The target was a DUF5615 family PIN-like protein from Streptomyces.

Target sequence: MPKSFHKHKLLFDEGMPPRRWYPRLNEHFDVKHIAHDFNMAGADDADIYDFSCKQQRIIVTINRDDFMALVGTREDAGAISVPDGHNAARVDGKLTSLLMRKTPKFFEGRLISLGGAEAKE

Starting nanobody, numbered sequentially along the chain: DVQLVESGGGLVQAGGSLRLSCAASGFTFSVYADYWGRQAPGKGREWVSGIILSIGKIAYASSVKGRFTISRDNAKNTLYLQMNNLKPEDTALYYCVKFVETRGGRGRFSIFEAYWGQGTQVTVSS

Predicted structure:
Amino acid sequence: MPKSFHKHKLLFDEGMPPRRWYPRLNEHFDVKHIAHDFNMAGADDADIYDFSCKQQRIIVTINRDDFMALVGTREDAGAISVPDGHNAARVDGKLTSLLMRKTPKFFEGRLISLGGAEAKE
Amino acid sequence: DVQLVESGGGLVQAGGSLRLSCAASGFTFSVYADYWGRQAPGKGREWVSGIILSIGKIAYASSVKGRFTISRDNAKNTLYLQMNNLKPEDTALYYCVKFVETRGGRGRFSIFEAYWGQGTQVTVSS
Repeated sequence: MPKSFHKHKLLFDEGMPPRRWYPRLNEHFDVKHIAHDFNMAGADDADIYDFSCKQQRIIVTINRDDFMALVGTREDAGAISVPDGHNAARVDGKLTSLLMRKTPKFFEGRLISLGGAEAKE
Repeated sequence: DVQLVESGGGLVQAGGSLRLSCAASGFTFSVYADYWGRQAPGKGREWVSGIILSIGKIAYASSVKGRFTISRDNAKNTLYLQMNNLKPEDTALYYCVKFVETRGGRGRFSIFEAYWGQGTQVTVSS
């Protein structure tokens, strides 16, 4: 595997499983969880967004629409929505692969939604 | 070139009304959501109202529900915010935002970007 020269900083929102479910992400990147690592369970999406901007962390969420109105409104690190949390190993692999190939600047001001349509012939 | 131009702001007495407009031009991308946000001096950005076009859902922040109405005129490519029963706490710079899908990863991921205007000032005097 190519080594990452970009140690991305991630912030899992409240709906994400604990970060220990994502061993590949934790091996390569700085992963934190809003509730488990910062004791901010129950924070509003706007508060989570403000905190992510201060920490310069990419928000990772299952609920794309929760951050849709916020991303890009400030100098943020961006957000990534993952398709569902039922298969953490698959998300771990897909998200690690994306982050290995993209710089932090790629995500700034953007929401990246994983798992678009796949079965196009 | 993509442009969003807000208008309709101004000074109004408490209890009054204003109608904001946001004219959009230069968009060749699929718009996912339209919304209004506001920012009062020295405070954080607040989401006010939005339309998620893919499901037709309209929503309002609790602070404005019942007083503000969001609408679109597709023929004019214009987003509106009718603001009634204005209060001093509604004083803010109001801006429109379009959330668009600009480029995808061919089924691996989608890229969504927010485009926002310069804003129009609303000042509500007591």

All structures and effects on binding described here were computed predictions, not measurements.

## Trial 1: positions 109 and 112

For Phe109Val with Phe112Ile, both in CDR3, the takeaway was that predicted binding deteriorated. The binder's Phe109 had rested among the target's hydrophobic Leu98, Phe106, Ile112 and Leu114. Its Phe112 had lain against the target's Arg64, Leu111 and Ser113, with a backbone hydrogen bond to Leu111. The mutant could not be placed reliably, so its contacts were unknown, but smaller side chains plausibly left these surfaces underfilled.

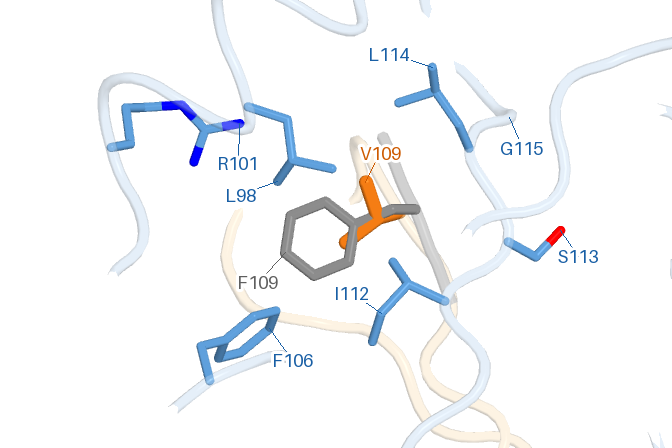
Phe109Val near the target's Leu98, Phe106, Ile112 and Leu114, with the old side chain gray, the new one orange and target residues blue. Each close-up shows one of several predicted models, with close polar atoms joined by dashes; some don't hold up in repeat predictions, and the text doesn't count them.

## Trial 2: positions 32 and 109

With Tyr32Asp in CDR1 and Phe109Ile in CDR3, the parent sequence was predicted to remain the better binder. The binder's Tyr32 had hydrogen-bonded to the target's Arg64 and Asp65 and leaned on Arg64 and Met68. No dependable complex emerged for the mutant. Aspartate may have been repelled by Asp65, or isoleucine may have covered the hydrophobic patch less fully than a ring.

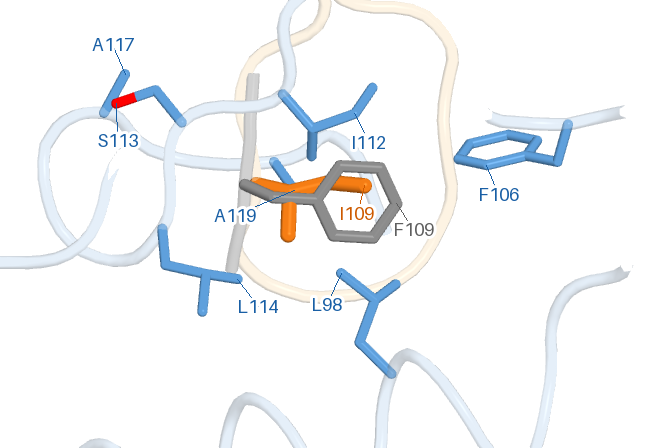
Phe109Ile beside the target's Leu98, Phe106, Ile112 and Leu114.

## Trial 3: positions 35, 109 and 110

Carrying Tyr35Phe, Phe109Gly and Ser110Phe, the binder was predicted to fall far short of the parent sequence. Its CDR1 residue Tyr35 had contacted the target's Ala69, and its Ser110 had paired with the backbone of the target's Ser113. The new placement was again uncertain. Removing the whole side chain at 109 seemed the likeliest cause, although it was not tested alone.

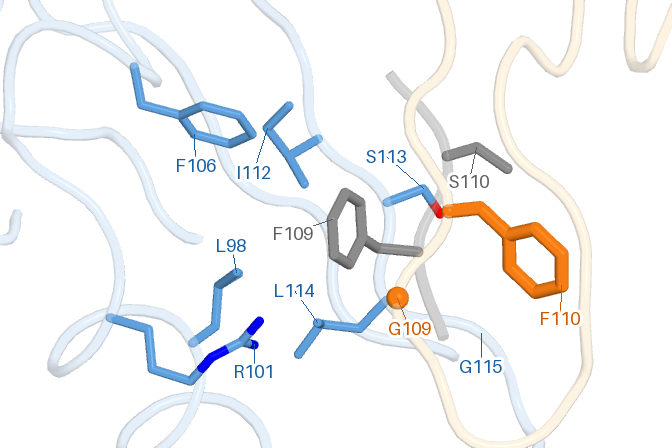
Phe109Gly and Ser110Phe near the target's Leu98, Phe106, Ser113 and Leu114.

## Trial 4: positions 107 and 110

Swapped into CDR3, Gly107Ile and Ser110Ile impaired predicted binding. The binder's Gly107 had only grazed the target from Gly115 to Glu118, while Ser110 had bonded through its backbone, which isoleucine could also do. The mutant had no trustworthy placement, and the old contacts did not explain the decline.

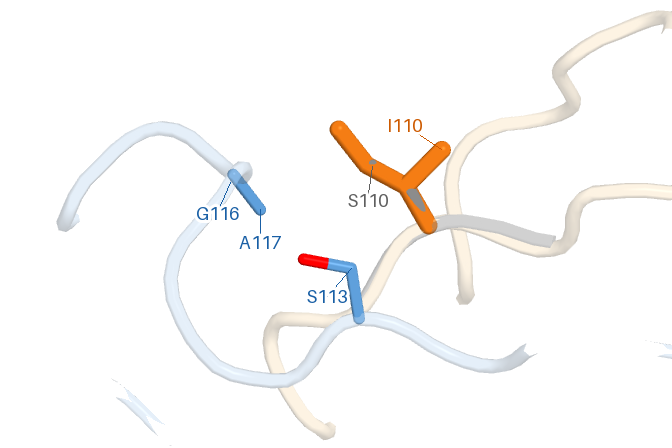
Ser110Ile near the target's Ser113, Gly116 and Ala117.

## Trial 5: positions 32 and 113

The verdict on Tyr32Phe with Glu113Arg was weaker predicted binding. The binder's Phe32 still lay against the target's Arg64 and Met68 but lacked the hydroxyl for hydrogen bonding. In CDR3, Glu113 had formed a salt bridge with the target's Arg110, and arginine instead brought two positive charges together. That repulsion plausibly contributed. The binder's Phe99 also left the target's Leu111, and its Arg108 lost a backbone bond to the target's Gly115.

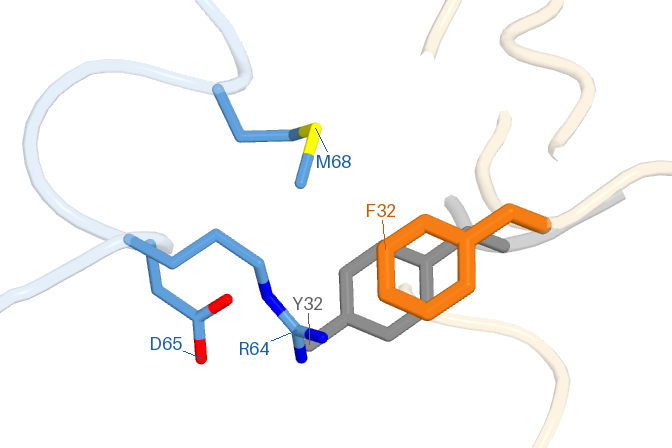
Tyr32Phe beside the target's Arg64, Asp65 and Met68.

## Trial 6: positions 99 and 109

With Phe99Ile and Phe109Tyr in CDR3, the parent sequence was outperformed in predicted binding. The binder's Ile99 kept contact with the target's Met68 but gave up Leu111. Tyr109 preserved the ring's hydrophobic contacts and added a hydrogen bond to the target's Lys102. Tyrosine may have suited a greasy patch with a polar rim, but either mutation could have supplied the gain. This design became the parent sequence.

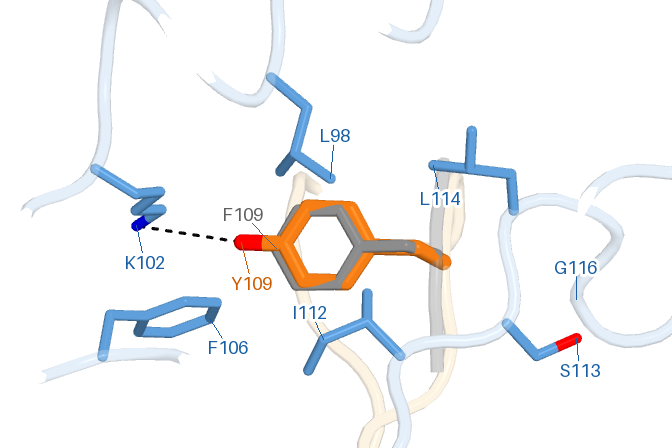
Phe109Tyr among the target's Leu98, Lys102, Phe106, Ile112 and Leu114.

## Trial 7: positions 35, 107 and 110

With Tyr35Arg, Gly107Arg and Ser110Gly in place, the binder was expected to underperform the parent sequence. Its Arg35 retained tyrosine's contact and hydrogen bond with the target's Ala69, and added a bond to the backbone of Met68. Binder position 107 made no lasting contact before or after, and Gly110 kept the backbone pairing. These contacts did not account for the loss, though moving a flexible glycine within CDR3 might have unsettled the loop.

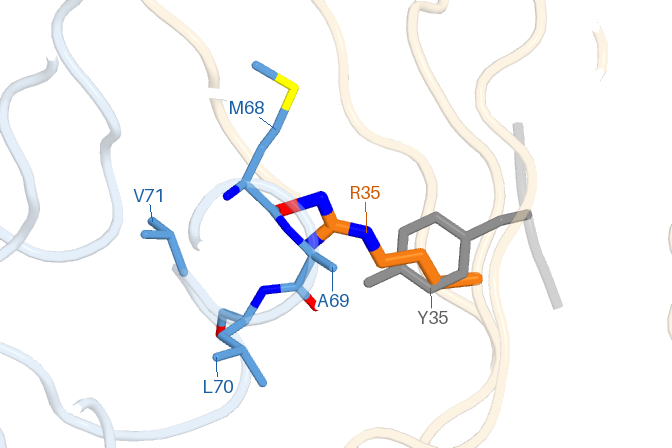
Tyr35Arg near the target's Met68, Ala69, Leu70 and Val71.

## Trial 8: positions 106 and 114

Introducing Arg106Gly and Ala114Pro into CDR3 boosted predicted binding. Neither arginine nor glycine at binder position 106 engaged the target consistently. Alanine at 114 had brushed the target's Val71, and proline also skimmed Gly72 and Gly109. Such light contacts explained little. Proline restricts the backbone and glycine frees it, so the benefit may have come through loop shape. Both mutations were carried forward.

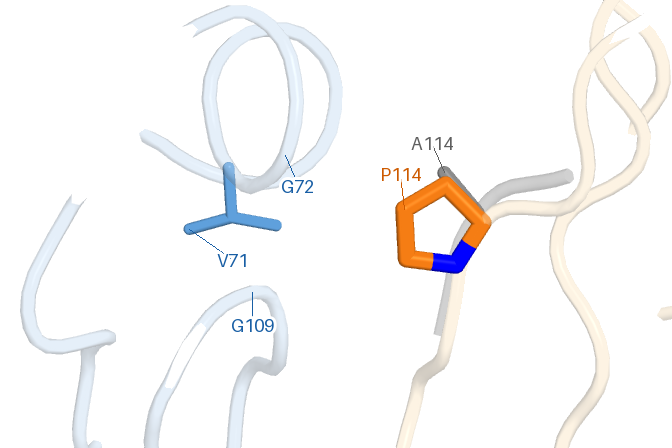
Ala114Pro near the target's Val71, Gly72 and Gly109.

## Trial 9: positions 35 and 108

For Tyr35Ile with Arg108Tyr, predicted binding deteriorated. The binder's Ile35 lost tyrosine's contact with the target's Ala69. In CDR3, Arg108 had lightly touched the target's Ser113 and Leu114, whereas Tyr108 lay against its Lys94 and hydrogen-bonded to that residue's backbone. The binder's Trp116 also lost contact with the target's Gly72. The new bond evidently brought no net benefit, and the cause of the decline stayed unresolved.

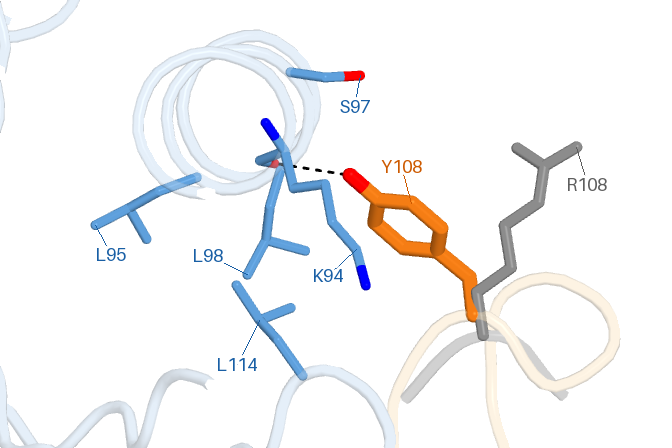
Arg108Tyr near the target's Lys94, Leu98 and Leu114.

## Trial 10: positions 32, 35 and 110

With Tyr32His, Tyr35Ala and Ser110Ala, the parent sequence was surpassed in predicted binding. The binder's His32 stayed against the target's Met68 without tyrosine's hydrogen bond to Arg64. Its Ala35 only brushed the target's Ala69 and Thr73, and Ala110 kept the backbone pairing.

The binder also settled differently. Its Ala33 met the target's Met68 and Ala69, and its framework Trp47 traded side-chain packing at the target's Ala69 for Ala46. Contacts from binder Arg45 to target Thr73 and from binder Tyr109 to target Lys102 disappeared. Smaller CDR1 side chains may have allowed a closer fit. All three mutations entered the parent sequence.

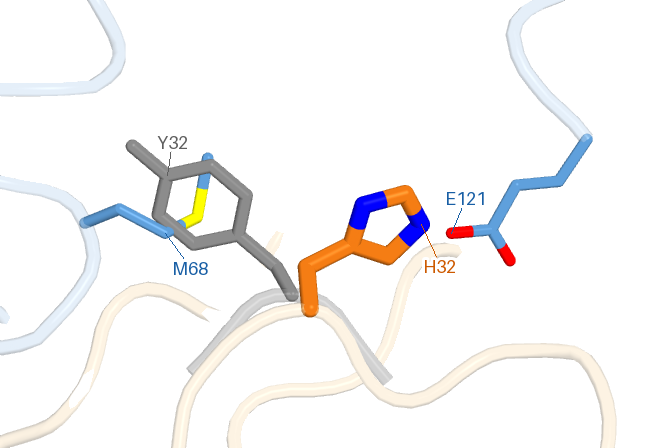
Tyr32His near the target's Met68 and Glu121, with the old binder laid onto the new pose.

## Trial 11: positions 33, 52 and 114

Bearing Ala33Val, Ile52Tyr and Pro114Thr, the binder was predicted to bind far less well than the parent sequence. Its Ala33 had fitted against the target's Met68 and Ala69, its CDR2 residue Ile52 against Asp65 and Met68, and its Pro114 against Gly72. All three replacements made only glancing contacts. The binder moved, and despite gains elsewhere its Trp47 lost its hold on the target's Ala46 and Ala69. The larger side chains at 33 and 52 may have spoiled a snug fit.

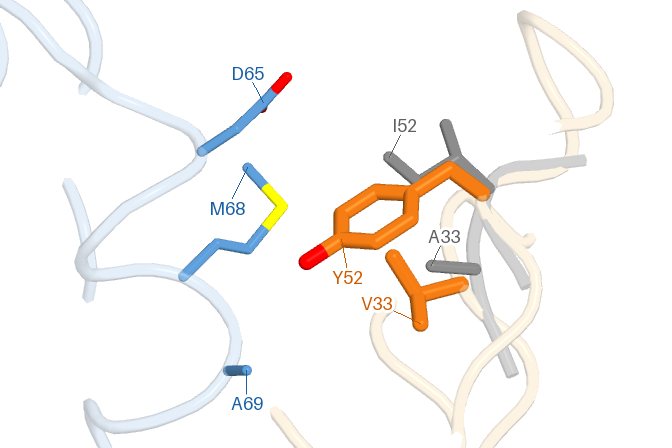
Ile52Tyr and Ala33Val near the target's Asp65, Met68 and Ala69, with the old binder laid onto the new pose.

## Trial 12: positions 52, 97 and 114

Swapping in Ile52Pro, Val97Arg and Pro114Ser severely impaired predicted binding. The binder's Pro52 lost isoleucine's contacts, and its Ser114 merely grazed the target's Val71. At the base of CDR3, Val97 had rested on the target's Thr73, while arginine instead hydrogen-bonded to the backbone of Met68, Ala69 and Val71. Meanwhile, the binder's framework residues Tyr95 and Trp116 lost their bonds to the target's Thr73 and Gly72. The new polar contacts apparently could not make up for the disrupted fit.

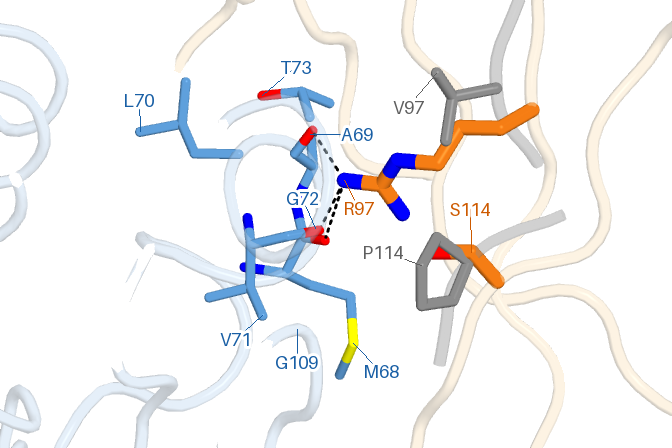
Val97Arg and Pro114Ser along the target's loop from Met68 to Thr73.

## Trial 13: positions 57 and 110

The takeaway for Lys57Tyr with Ala110Trp was that predicted binding held roughly steady. In CDR2, Tyr57 gave up lysine's salt bridge to the target's Asp45. The binder's Trp110 kept the backbone bond to the target's Ser113 and added side-chain contact with it. Either both effects were small or they offset each other. The parent sequence was retained.

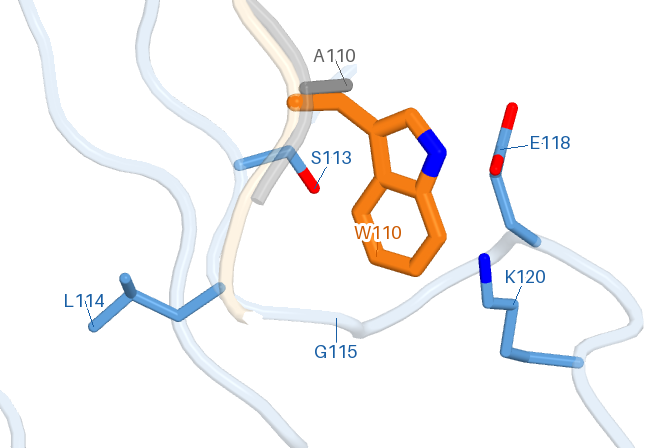
Ala110Trp near the target's Ser113, Leu114 and Gly115.

## Trial 14: positions 32 and 110

Against the reversions His32Tyr and Ala110Ser, the parent sequence remained the better predicted binder. The binder's Tyr32 regained hydrogen bonds to the target's Arg64 and Asp65, and Ser110 kept the backbone pairing. However, the binder changed position, pulling its Ala33 off the target's Met68 and Ala69. Because Ala35 was still present, Tyr35Ala alone could not explain the full gain in trial 10. Overall fit seemed to matter more than tyrosine's hydrogen bonds.

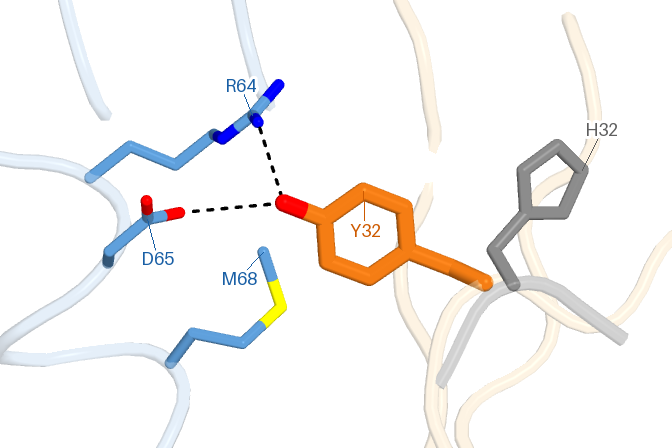
His32Tyr near the target's Arg64, Asp65 and Met68, with the old binder laid onto the new pose.

## Trial 15: positions 99 and 111

With Ile99Leu and Ile111Ala in CDR3, the binder about matched the parent sequence in predicted binding. Its Leu99 pressed against the target's Met68, which isoleucine had only skimmed. Its Ala111 lost most of isoleucine's contact with the target's Arg110 and Ile112, although the binder's Glu113 moved against Arg110. Gains and losses may have balanced, and neither mutation was kept.

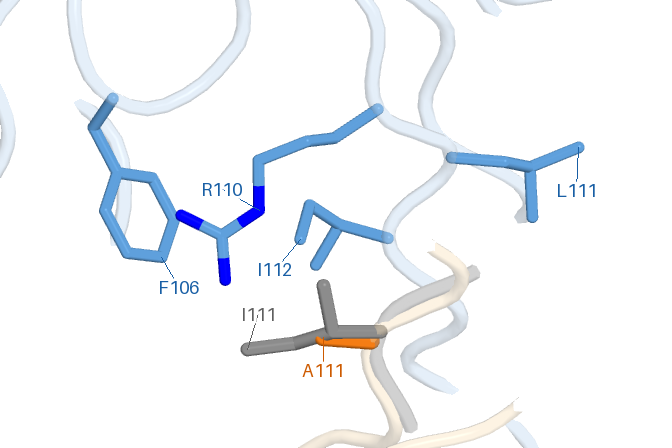
Ile111Ala near the target's Phe106, Arg110, Leu111 and Ile112.

## Trial 16: positions 35, 50 and 97

Together, Ala35Pro, Gly50Ala and Val97Tyr sharply weakened predicted binding. The binder's Pro35 made firmer contact with the target's Ala69, which CDR2 position 50 only brushed before and after. Its Tyr97 stayed against the target's Thr73 and added a hydrogen bond to the backbone of Ala69, but its Trp47 lost its own bond there. Binder Ala33 also left target Met68, and binder Arg45 left target Arg74. Added bulk may have crowded this loop, or proline may have strained the binder's backbone.

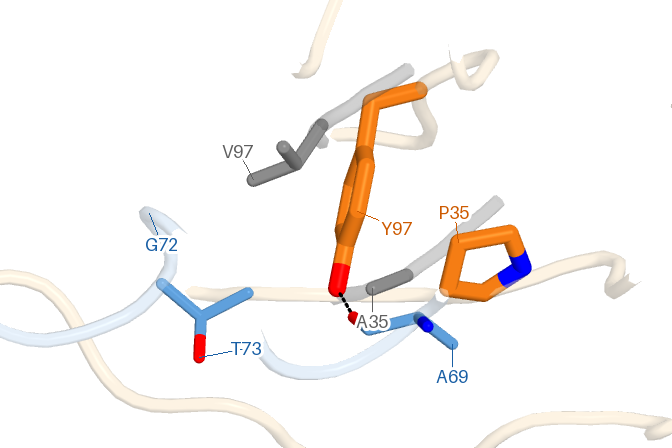
Val97Tyr and Ala35Pro near the target's Ala69, Gly72 and Thr73.

## Trial 17: positions 51 and 110

For Ile51Leu with Ala110Asp, predicted binding was essentially unchanged. CDR2 position 51 touched the target's Ala69 only lightly with either side chain, and the binder's Lys57 gained a salt bridge to the target's Asp66. The binder's Asp110 kept the bond to the target's Ser113, as expected of a contact made through the backbone. The parent sequence was retained.

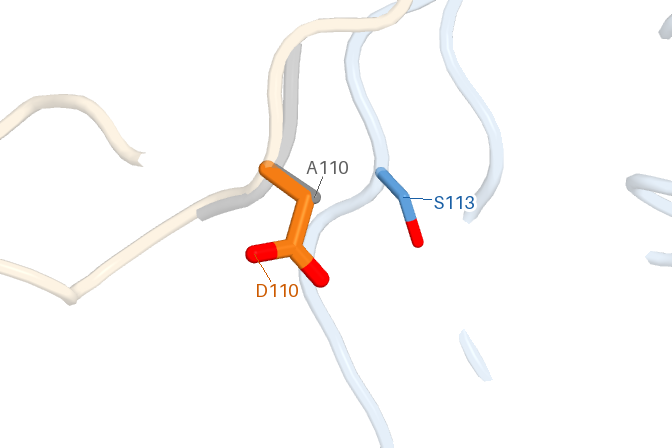
Ala110Asp beside the target's Ser113.

## The final design and the target's preferences

The best design came from trial 10 and carried Tyr32His, Tyr35Ala, Phe99Ile, Arg106Gly, Phe109Tyr, Ser110Ala and Ala114Pro. It had a confidently modelled interface and far better predicted binding than the starting nanobody.

Final sequence: DVQLVESGGGLVQAGGSLRLSCAASGFTFSVHADAWGRQAPGKGREWVSGIILSIGKIAYASSVKGRFTISRDNAKNTLYLQMNNLKPEDTALYYCVKIVETRGGGGRYAIFEPYWGQGTQVTVSS

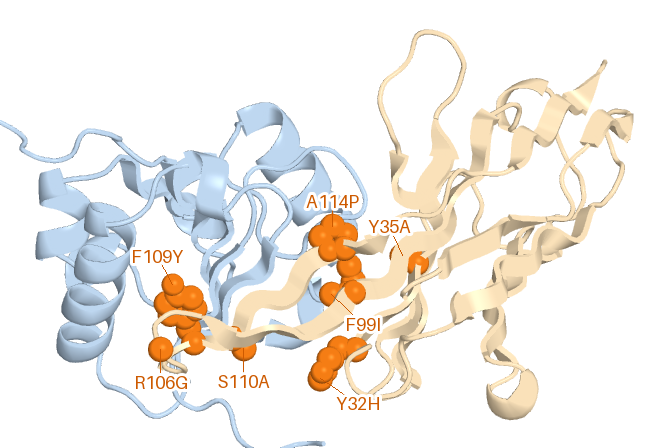
The final complex, with the target pale blue, the binder pale orange and side chains that differ from the start as orange spheres.

The predictions favored a CDR3 paired with the target's strand from Arg110 to Leu114, though every lesson came from combined mutations. Binder position 109 suited an aromatic ring against the target's Leu98, Phe106, Ile112 and Leu114. The binder's Phe112 supplied packing and a backbone bond, and its acidic Glu113 complemented the target's Arg110. Position 110 bonded through its backbone and accommodated alanine, tryptophan or aspartate.

Along the target's stretch from Asp65 to Glu75, the predictions favored a close fit: binder His32, small residues at 33 and 35, Ile52, Val97 and Pro114. The framework residues Arg45, Trp47, Tyr95 and Trp116 supported that fit.

The changes to avoid, judging by the designs that contained them, were small or aliphatic side chains at binder position 109, positive charge at 113, bulk at 33 or 97, and replacement of Ile52 or Pro114. Extra hydrogen bonds were not favored when they came at the expense of the surrounding contacts.